The binder covered a helical surface on a bacterial Hpt domain-containing protein. Aromatic and aliphatic side chains formed a nonpolar patch there, lying beside small residues that left the helix face exposed and bordered by glutamates and arginines.

Target sequence: MSQDPLRYFRVEARELVDQISAGVLDLDQQPGTEPVARLLRFAHTLKGAARVVRQQEIADRAHAFEEVLVPHRADGGALPADEMRELLRLNDEIEGYVAALEPTPEPAPAPAPA

Starting binder, a 70-residue minibinder: MSSSSSSAYRRRVVERVLSKVKEKIREEGLPRDMPFFALNRLADEGIITDEEYDEAFDVLEENWEWFYEQ

This is the structural model for those sequences.
Amino acid sequence: MSQDPLRYFRVEARELVDQISAGVLDLDQQPGTEPVARLLRFAHTLKGAARVVRQQEIADRAHAFEEVLVPHRADGGALPADEMRELLRLNDEIEGYVAALEPTPEPAPAPAPA
Amino acid sequence: MSSSSSSAYRRRVVERVLSKVKEKIREEGLPRDMPFFALNRLADEGIITDEEYDEAFDVLEENWEWFYEQ
């Protein structure tokens, strides 16, 4: 096997995190059932993918993200401000766990003196 | 949707979607243990519907370990 599953997970999960961030802002400005459904799909995807690579902290927070949105699926209503903050906080925590999956680069040798 | 022929139809749809997931993984060079990202890309690209995504997701979620052990 020439490829590391966590390397691909990290890249794809980072893109979903960015899409979720943008989607939460869009939902705040323009509530609707389609933005809610799209965010639910993104969180669903992230939860499933995180379980495959055994990233339980990410999966749990994606699940919590879904739980905030599920009551709004049918009506797409404007979420209370503290629910919007919770969505952003959960996504920020996910971003932190995804970033922690990056390999720590070894220090480069000091450049030769000029 | 409420008959036994509806169940056979859903199985056919899910099998078709999961075949597309495996093809997407091969085309993009994704690891075989990442079916959910490939499924999401199919939905994003409009290749599958939201209903097809939901049904295939449920199958993958319940069976993902054996899906790759096959």

All structures and changes in binding described here were computed, and none was checked by experiment.

In the starting model, a binder loop bearing Pro31, Asp33 and Met34 lay over the target's Pro5, Tyr8 and Phe9. The binder's second helix presented Phe36 and Phe37 to nonpolar surface, followed by the polar Asn40, Arg41 and Asp44. Its third helix placed Tyr53 and Phe57 against the target's His44. Each round mutated the binder and compared it with the parent sequence, the best design up to that point.

In the first round, F37Y+Y53S was predicted to bind far more weakly than the parent sequence. The binder's Phe37 had rested among target residues Phe9, Glu12, Ala13, Leu16, Thr45 and Ala49, while its Tyr53 had hydrogen-bonded to the target's Thr45 and Arg41 backbone. The mutant could not be placed reliably. Either a hydroxyl in the largely nonpolar site or a serine too short to replace tyrosine might have been responsible.

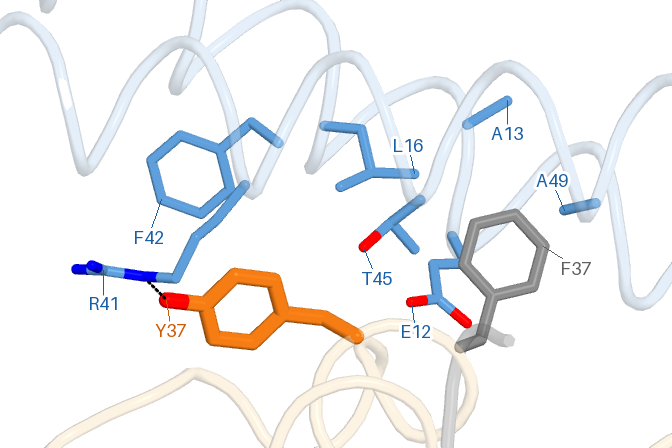
F37Y near target Glu12, Ala13, Leu16 and Ala49, with the old side chain gray, the new one orange and target residues blue. These views use one predicted model apiece and draw its polar contacts as dashes; the text follows the consensus of the predictions, so the two can differ.

F37L+D44E was classified by prediction as affinity-reducing. Binder Leu37 lay against the target's Glu12, Glu15 and Leu16, no longer reaching Phe9 or Ala13. Binder Glu44 kept the salt bridge to target Arg41 and added one to Arg38, but the binder's own Arg41 traded target Glu12 for Glu15. The new pairings apparently did not repay the lost nonpolar packing.

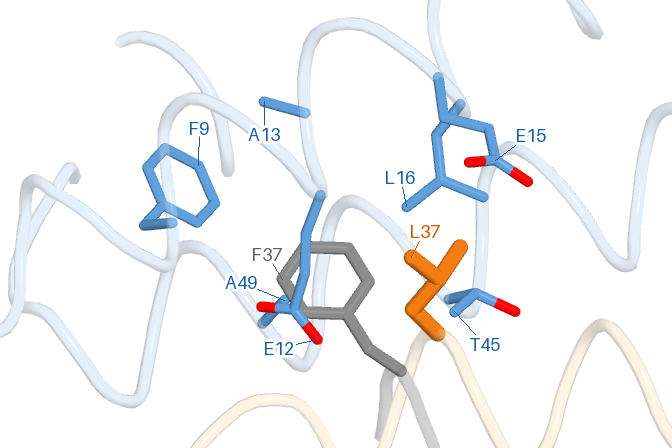
F37L beside target Phe9, Glu12, Glu15 and Leu16.

With F36L+W64I, predicted binding improved, and the mutant became the parent sequence. Binder Phe36 had covered the target's Gly48, Ala49 and Val52, whereas leucine touched only Gly48. Binder Ile64 met Val52 as tryptophan had. Elsewhere, binder Asn40 reached target Phe42, binder Arg41 gained target Glu15, and binder Asp44 gained target Arg38. The smaller side chains may have let the second helix settle more closely, though neither mutation was tested alone.

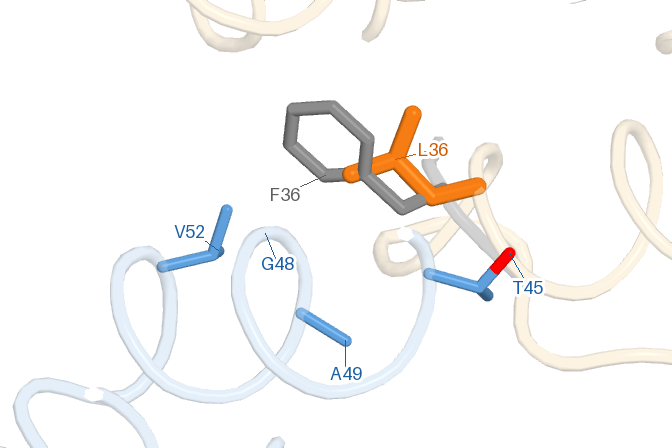
F36L facing target Gly48, Ala49 and Val52.

The prediction for L36F+F37M was strongly affinity-reducing. In the parent, binder Leu36 had touched target Gly48, and binder Phe37 had contacted target Phe9, Glu12, Leu16 and Ala49. The mutant restored one ring and exchanged its neighbor for a flexible chain. No dependable arrangement emerged, so there were no new contacts to explain the loss.

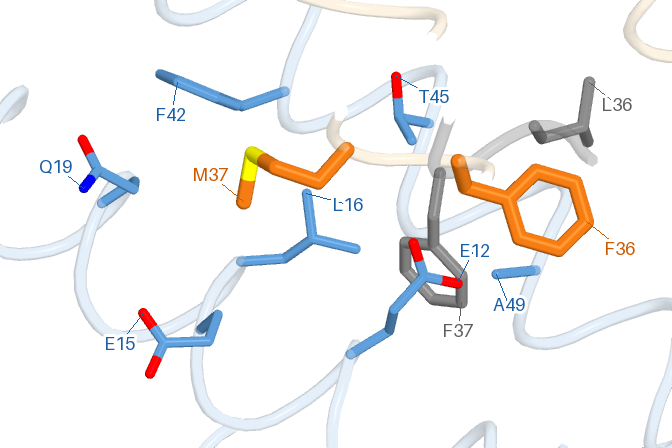
L36F+F37M with target Glu12, Leu16, Phe42 and Ala49.

For binding to the target, M34L+E61D was predicted to be about neutral, and the parent was kept. Binder Leu34 preserved methionine's contacts with target Phe9, Val52 and Val53 and added Tyr8. Binder Asp61, although shorter than glutamate, still paired with target Arg51. Each replacement conserved the chemistry of its position, which probably explained the tolerance.

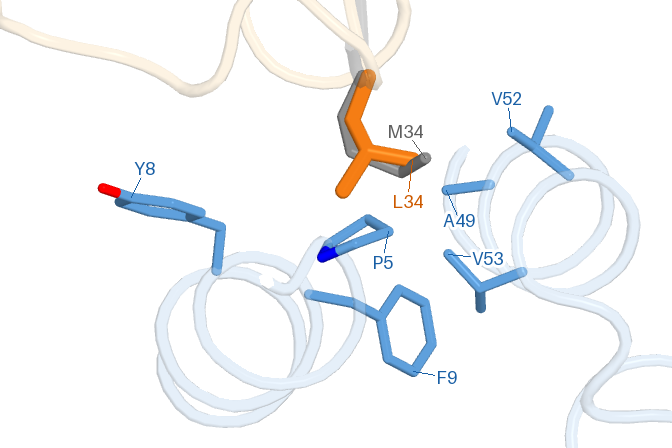
M34L among target Tyr8, Phe9, Val52 and Val53.

D44E+Y53F was expected to bind more weakly than the parent sequence. Binder Glu44 maintained the salt bridges to target Arg38 and Arg41 but no longer nestled against the latter. Binder Phe53, lacking the tyrosine hydroxyl, lost the hydrogen bonds to the target's Arg41 and Thr45, along with contact to His44. With the charge pairs intact, the hydroxyl seemed the likelier cause.

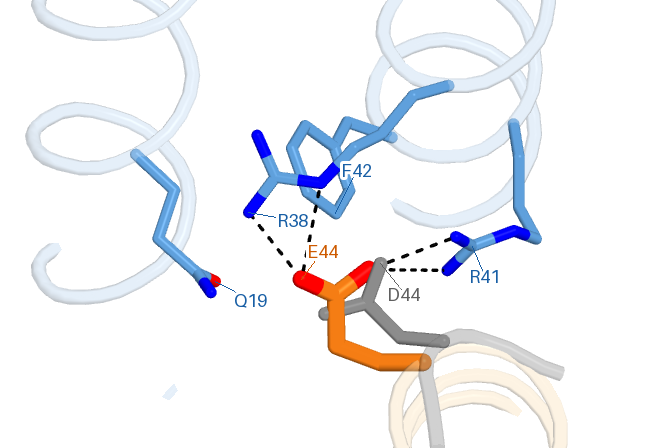
D44E near target Arg38, Arg41 and Phe42.

Y53M+F57Y was classed as sharply affinity-reducing in the computation, which found no reliable placement. Methionine offered neither the ring nor the hydroxyl that binder Tyr53 had used at target Arg41, His44 and Thr45. Tyrosine added a polar group where binder Phe57 had lain on target His44 and Gly48. The two effects could not be separated.

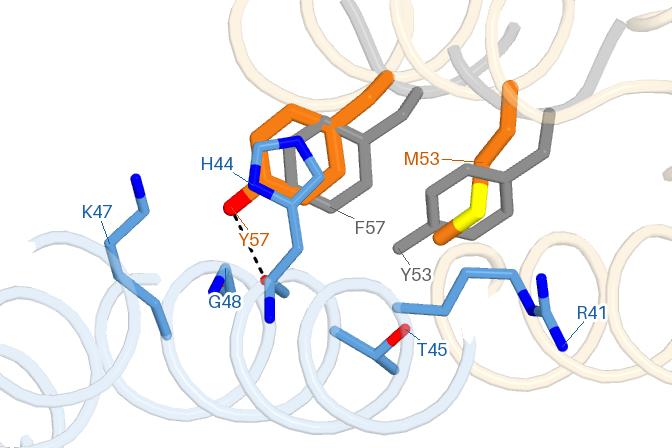
Y53M+F57Y beside target Arg41, His44, Thr45 and Gly48.

When L36F+Y53F was introduced, predicted binding worsened. Binder Phe36 recovered the target's Ala49 and Val52. Binder Phe53 still lay against target Arg41 and His44 but made no hydrogen bonds, and the contacts gained in the third round with target Phe42, Glu15 and Arg38 disappeared. Broader nonpolar coverage apparently could not offset these losses.

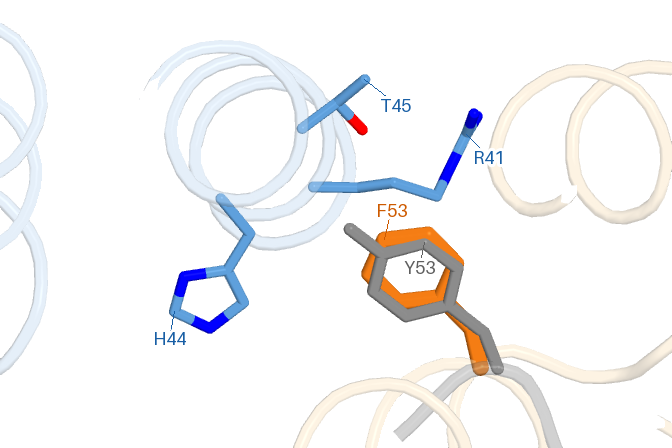
Y53F against target Arg41, His44 and Thr45.

The computed verdict on F37M+Y53F was a large loss of affinity. The binder shifted, and its Met37 lay against target Glu15, Leu16, Gln19 and Phe42, away from Phe9 and Ala49. Its Phe53 retained only target Arg41, while its Pro31, Met34 and Leu36 left target Tyr8, Phe9 and Gly48, respectively. Altering two anchors together may have allowed the interface to slide.

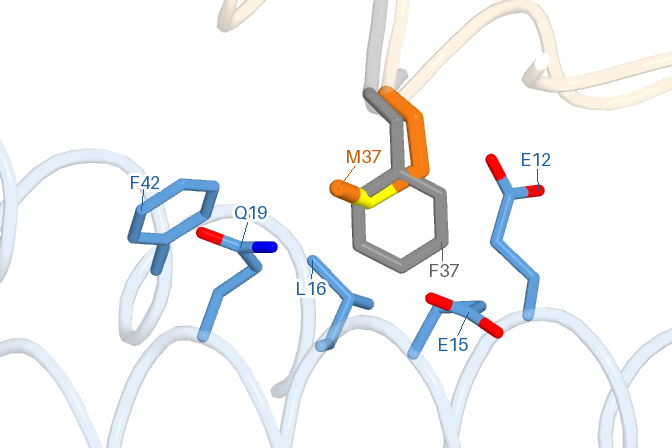
F37M with target Glu12, Glu15, Leu16, Gln19 and Phe42, the old binder laid onto the new pose.

For target binding, M34A+F37N was predicted to be highly detrimental. The binder again moved. Its Ala34 and Asn37 touched only target Glu12, abandoning Phe9, Leu16, Ala49, Val52 and Val53, and its Arg41 lost the salt bridge to Glu12. A methyl group and a polar amide were probably poor cover for this hydrophobic patch.

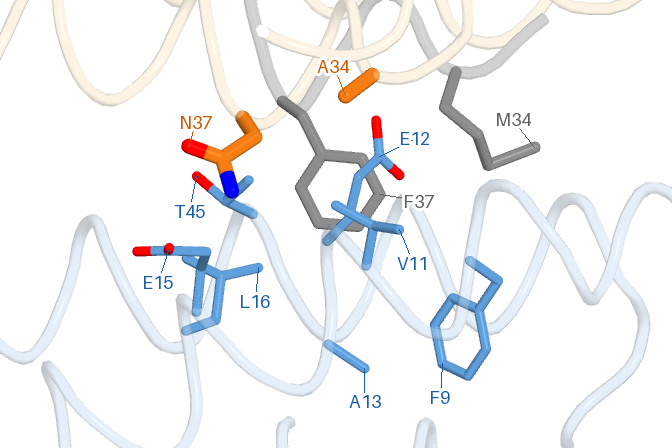
M34A+F37N near target Phe9, Glu12, Ala13 and Leu16.

N40D+F57T was modelled as binding much more weakly than the parent sequence. Binder Asp40 formed a salt bridge to target Arg41 in place of asparagine's hydrogen bonds, but it and binder Asp44 both lost target Phe42. Binder Thr57 hydrogen-bonded to target His44 and no longer covered Gly48. The new polar interactions, which carry a cost in shed water, seemed not to replace close packing.

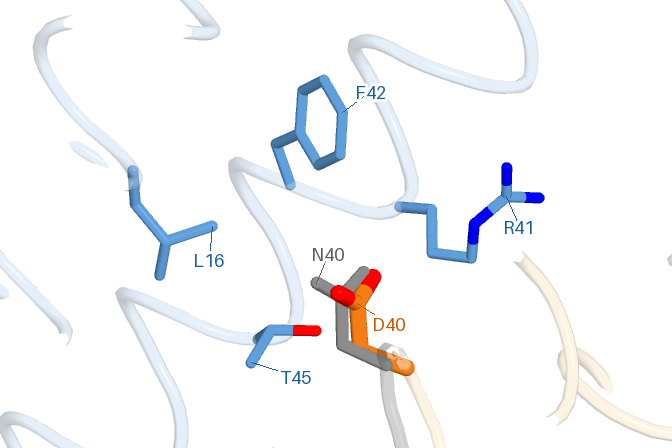
N40D beside target Arg41, Phe42 and Thr45.

M34V+L36F was classified as roughly affinity-neutral by prediction and was not carried forward. Binder Val34 touched target Ala49 instead of Phe9, Val52 and Val53, while binder Phe36 spread across Gly48, Ala49 and Val52. The ring may have made up for the shorter loop residue. Phenylalanine at position 36 was thus not always a liability.

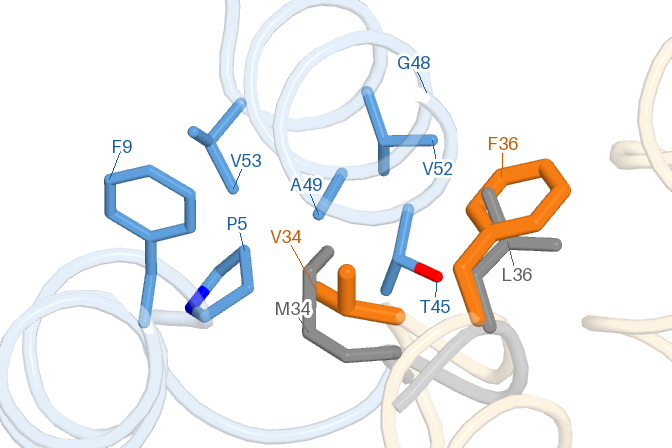
M34V+L36F with target Phe9, Gly48, Ala49, Val52 and Val53.

With D44N+D50S, binding was predicted to decline. Both binder aspartates had formed salt bridges to target Arg41, and Asp44 had also engaged Arg38 and Phe42. Binder Asn44 kept just a hydrogen bond to Arg41, and Ser50 made no lasting contact. Since asparagine closely matches aspartate in size, the result suggested that these arginines favored negative charge.

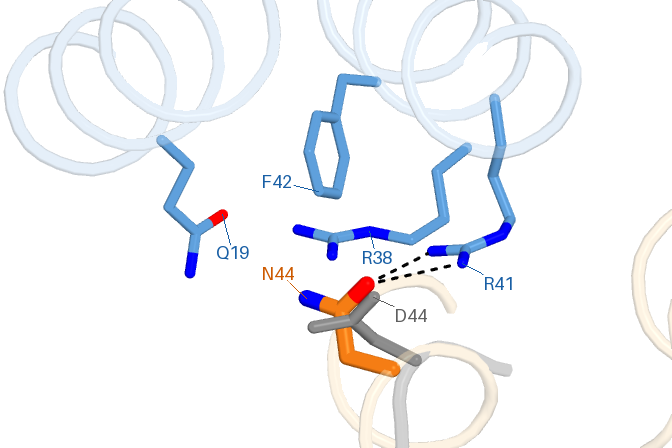
D44N near target Arg38, Arg41 and Phe42.

N40M+R41K was likewise assessed against the parent and predicted to be affinity-reducing. Binder Met40 added contact with target Leu16 and retained Phe42 and Thr45, but gave up the hydrogen bonds to target Arg41. Binder Lys41 paired only with target Glu12, whereas arginine's broader guanidinium group had also reached Glu15. The added nonpolar contact presumably did not cover the polar losses.

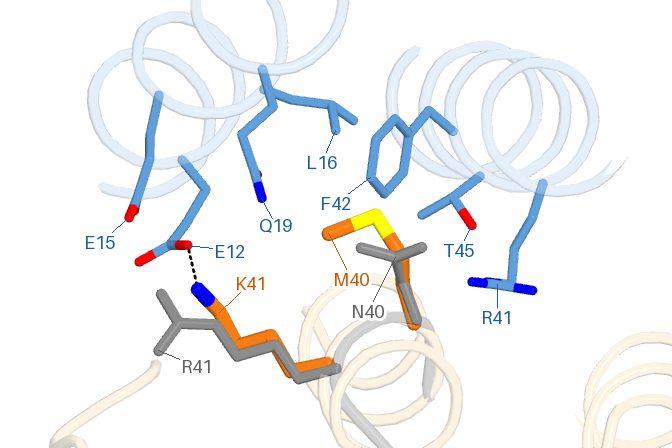
N40M+R41K with target Glu12, Glu15, Leu16, Arg41 and Phe42.

For binding to the target, D33A+F37M was predicted to be beneficial, and it became the parent sequence. Binder Met37 lay among target Phe9, Glu12, Ala13 and Leu16. Binder Ala33 left target Pro5 and only grazed Glu12, but the surrounding loop gained contacts: Leu30 with target Tyr8, Pro31 with Val11, and Arg32 with Glu15, which binder Arg41 released.

Removing an acid may have let the loop approach the target's glutamates. F37M had accompanied large predicted losses when paired with L36F or Y53F, so its effect appeared to depend on context, and neither mutation could be credited alone.

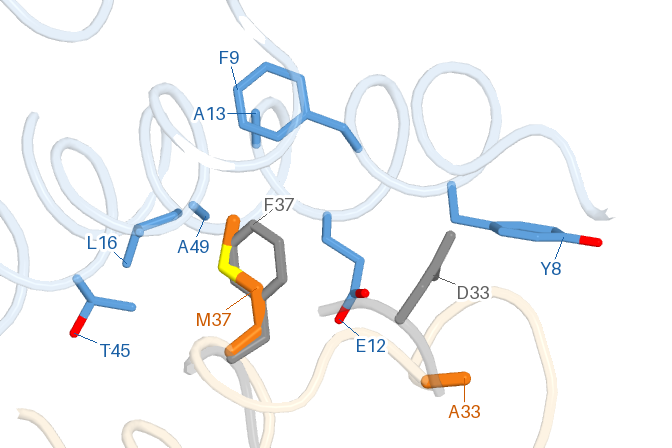
D33A+F37M beside target Tyr8, Phe9, Glu12, Ala13 and Leu16.

E15K+M34A was predicted to bind far more weakly than this new parent. Position 15, in the binder's first helix, had no persistent target contact with either side chain. Binder Met34 had lain on target Tyr8, Phe9 and Glu12, with a backbone hydrogen bond to Glu12. Alanine kept none of this, and binder Pro31 lost target Val11. The truncation was the likelier cause, although an indirect effect of the charge reversal remained possible.

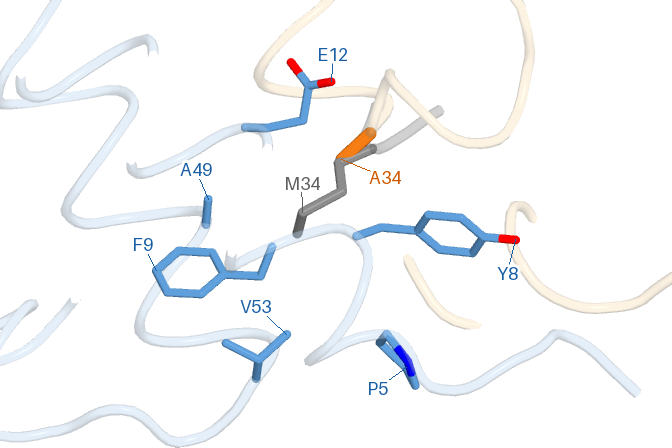
M34A near target Tyr8, Phe9 and Glu12.

A43V+Y53F was classified as affinity-reducing by the prediction. Binder Val43 touched target Arg41 as alanine had, but binder Phe53 lost the hydrogen bonds and the contact with target His44. The binder shifted, lifting its Leu30 and Pro31 off target Tyr8. The tyrosine hydroxyl may therefore have helped position even the distant loop.

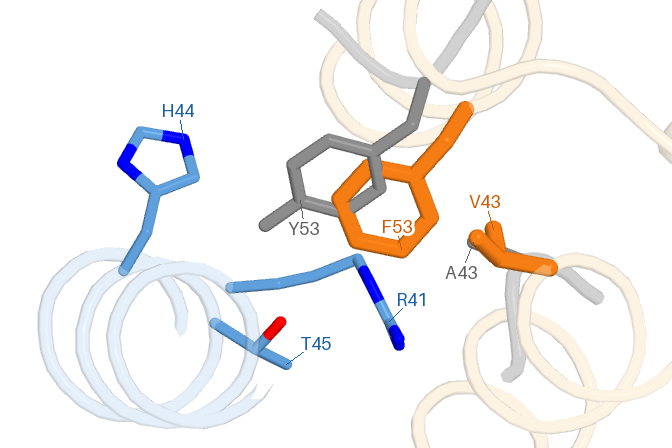
A43V+Y53F against target Arg41, His44 and Thr45.

With N40H+F57N, predicted binding fell steeply, and no trustworthy arrangement was found. Histidine brought a bulkier ring where binder Asn40 had fitted among target Arg41, Phe42 and Thr45, and asparagine removed the binder's aromatic cover over target His44. Either could have contributed.

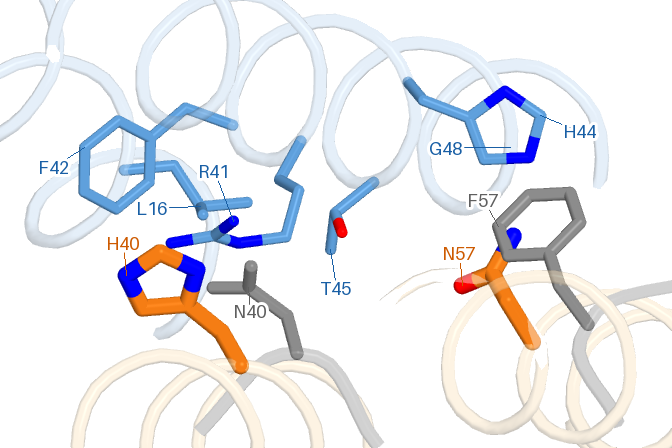
N40H+F57N with target Arg41, Phe42, His44 and Thr45.

The best design overall carried D33A+F36L+F37M+W64I. It was predicted to bind far better than the starting binder, and its interface was modelled with confidence.

Final sequence: MSSSSSSAYRRRVVERVLSKVKEKIREEGLPRAMPLMALNRLADEGIITDEEYDEAFDVLEENIEWFYEQ

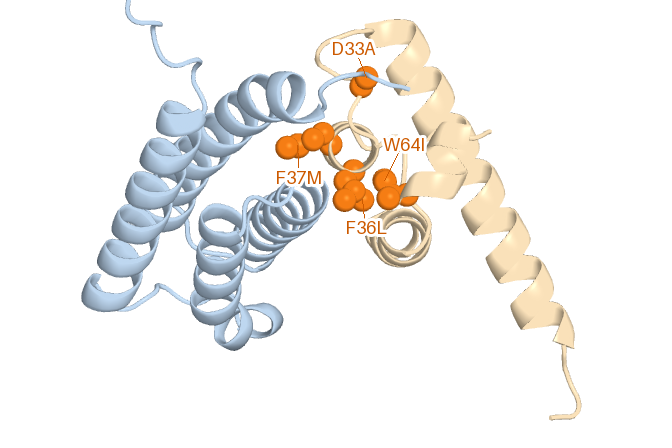
The final complex, with the target pale blue, the binder pale orange and side chains that differ from the start as orange spheres.

The predictions favored nonpolar binder side chains over the target's Tyr8, Phe9, Ala13 and Leu16. Position 34 accepted methionine, leucine or valine, but both alanine variants fared very poorly. Position 37 was served by phenylalanine, or by methionine alongside Ala33, Leu36 and Tyr53; variants with leucine, tyrosine or asparagine there lost ground. Leucine sufficed at position 36, opposite target Gly48, and the best design had an uncharged residue at 33.

Around this patch, the models favored complementary charge: binder arginines at 32 and 41 for target Glu15 and Glu12, and aspartates at 44 and 50 for the target's Arg38 and Arg41. They also favored the compact amide of binder Asn40, the ring and hydroxyl of Tyr53 at target Arg41, His44 and Thr45, and the nonpolar ring of Phe57 on His44. Every variant that replaced binder residue 40, 44, 53 or 57 was predicted to bind more weakly. Although mutations always came in pairs, the pattern argued against removing the tyrosine hydroxyl, neutralizing the acids or trading nonpolar packing for an extra polar bond.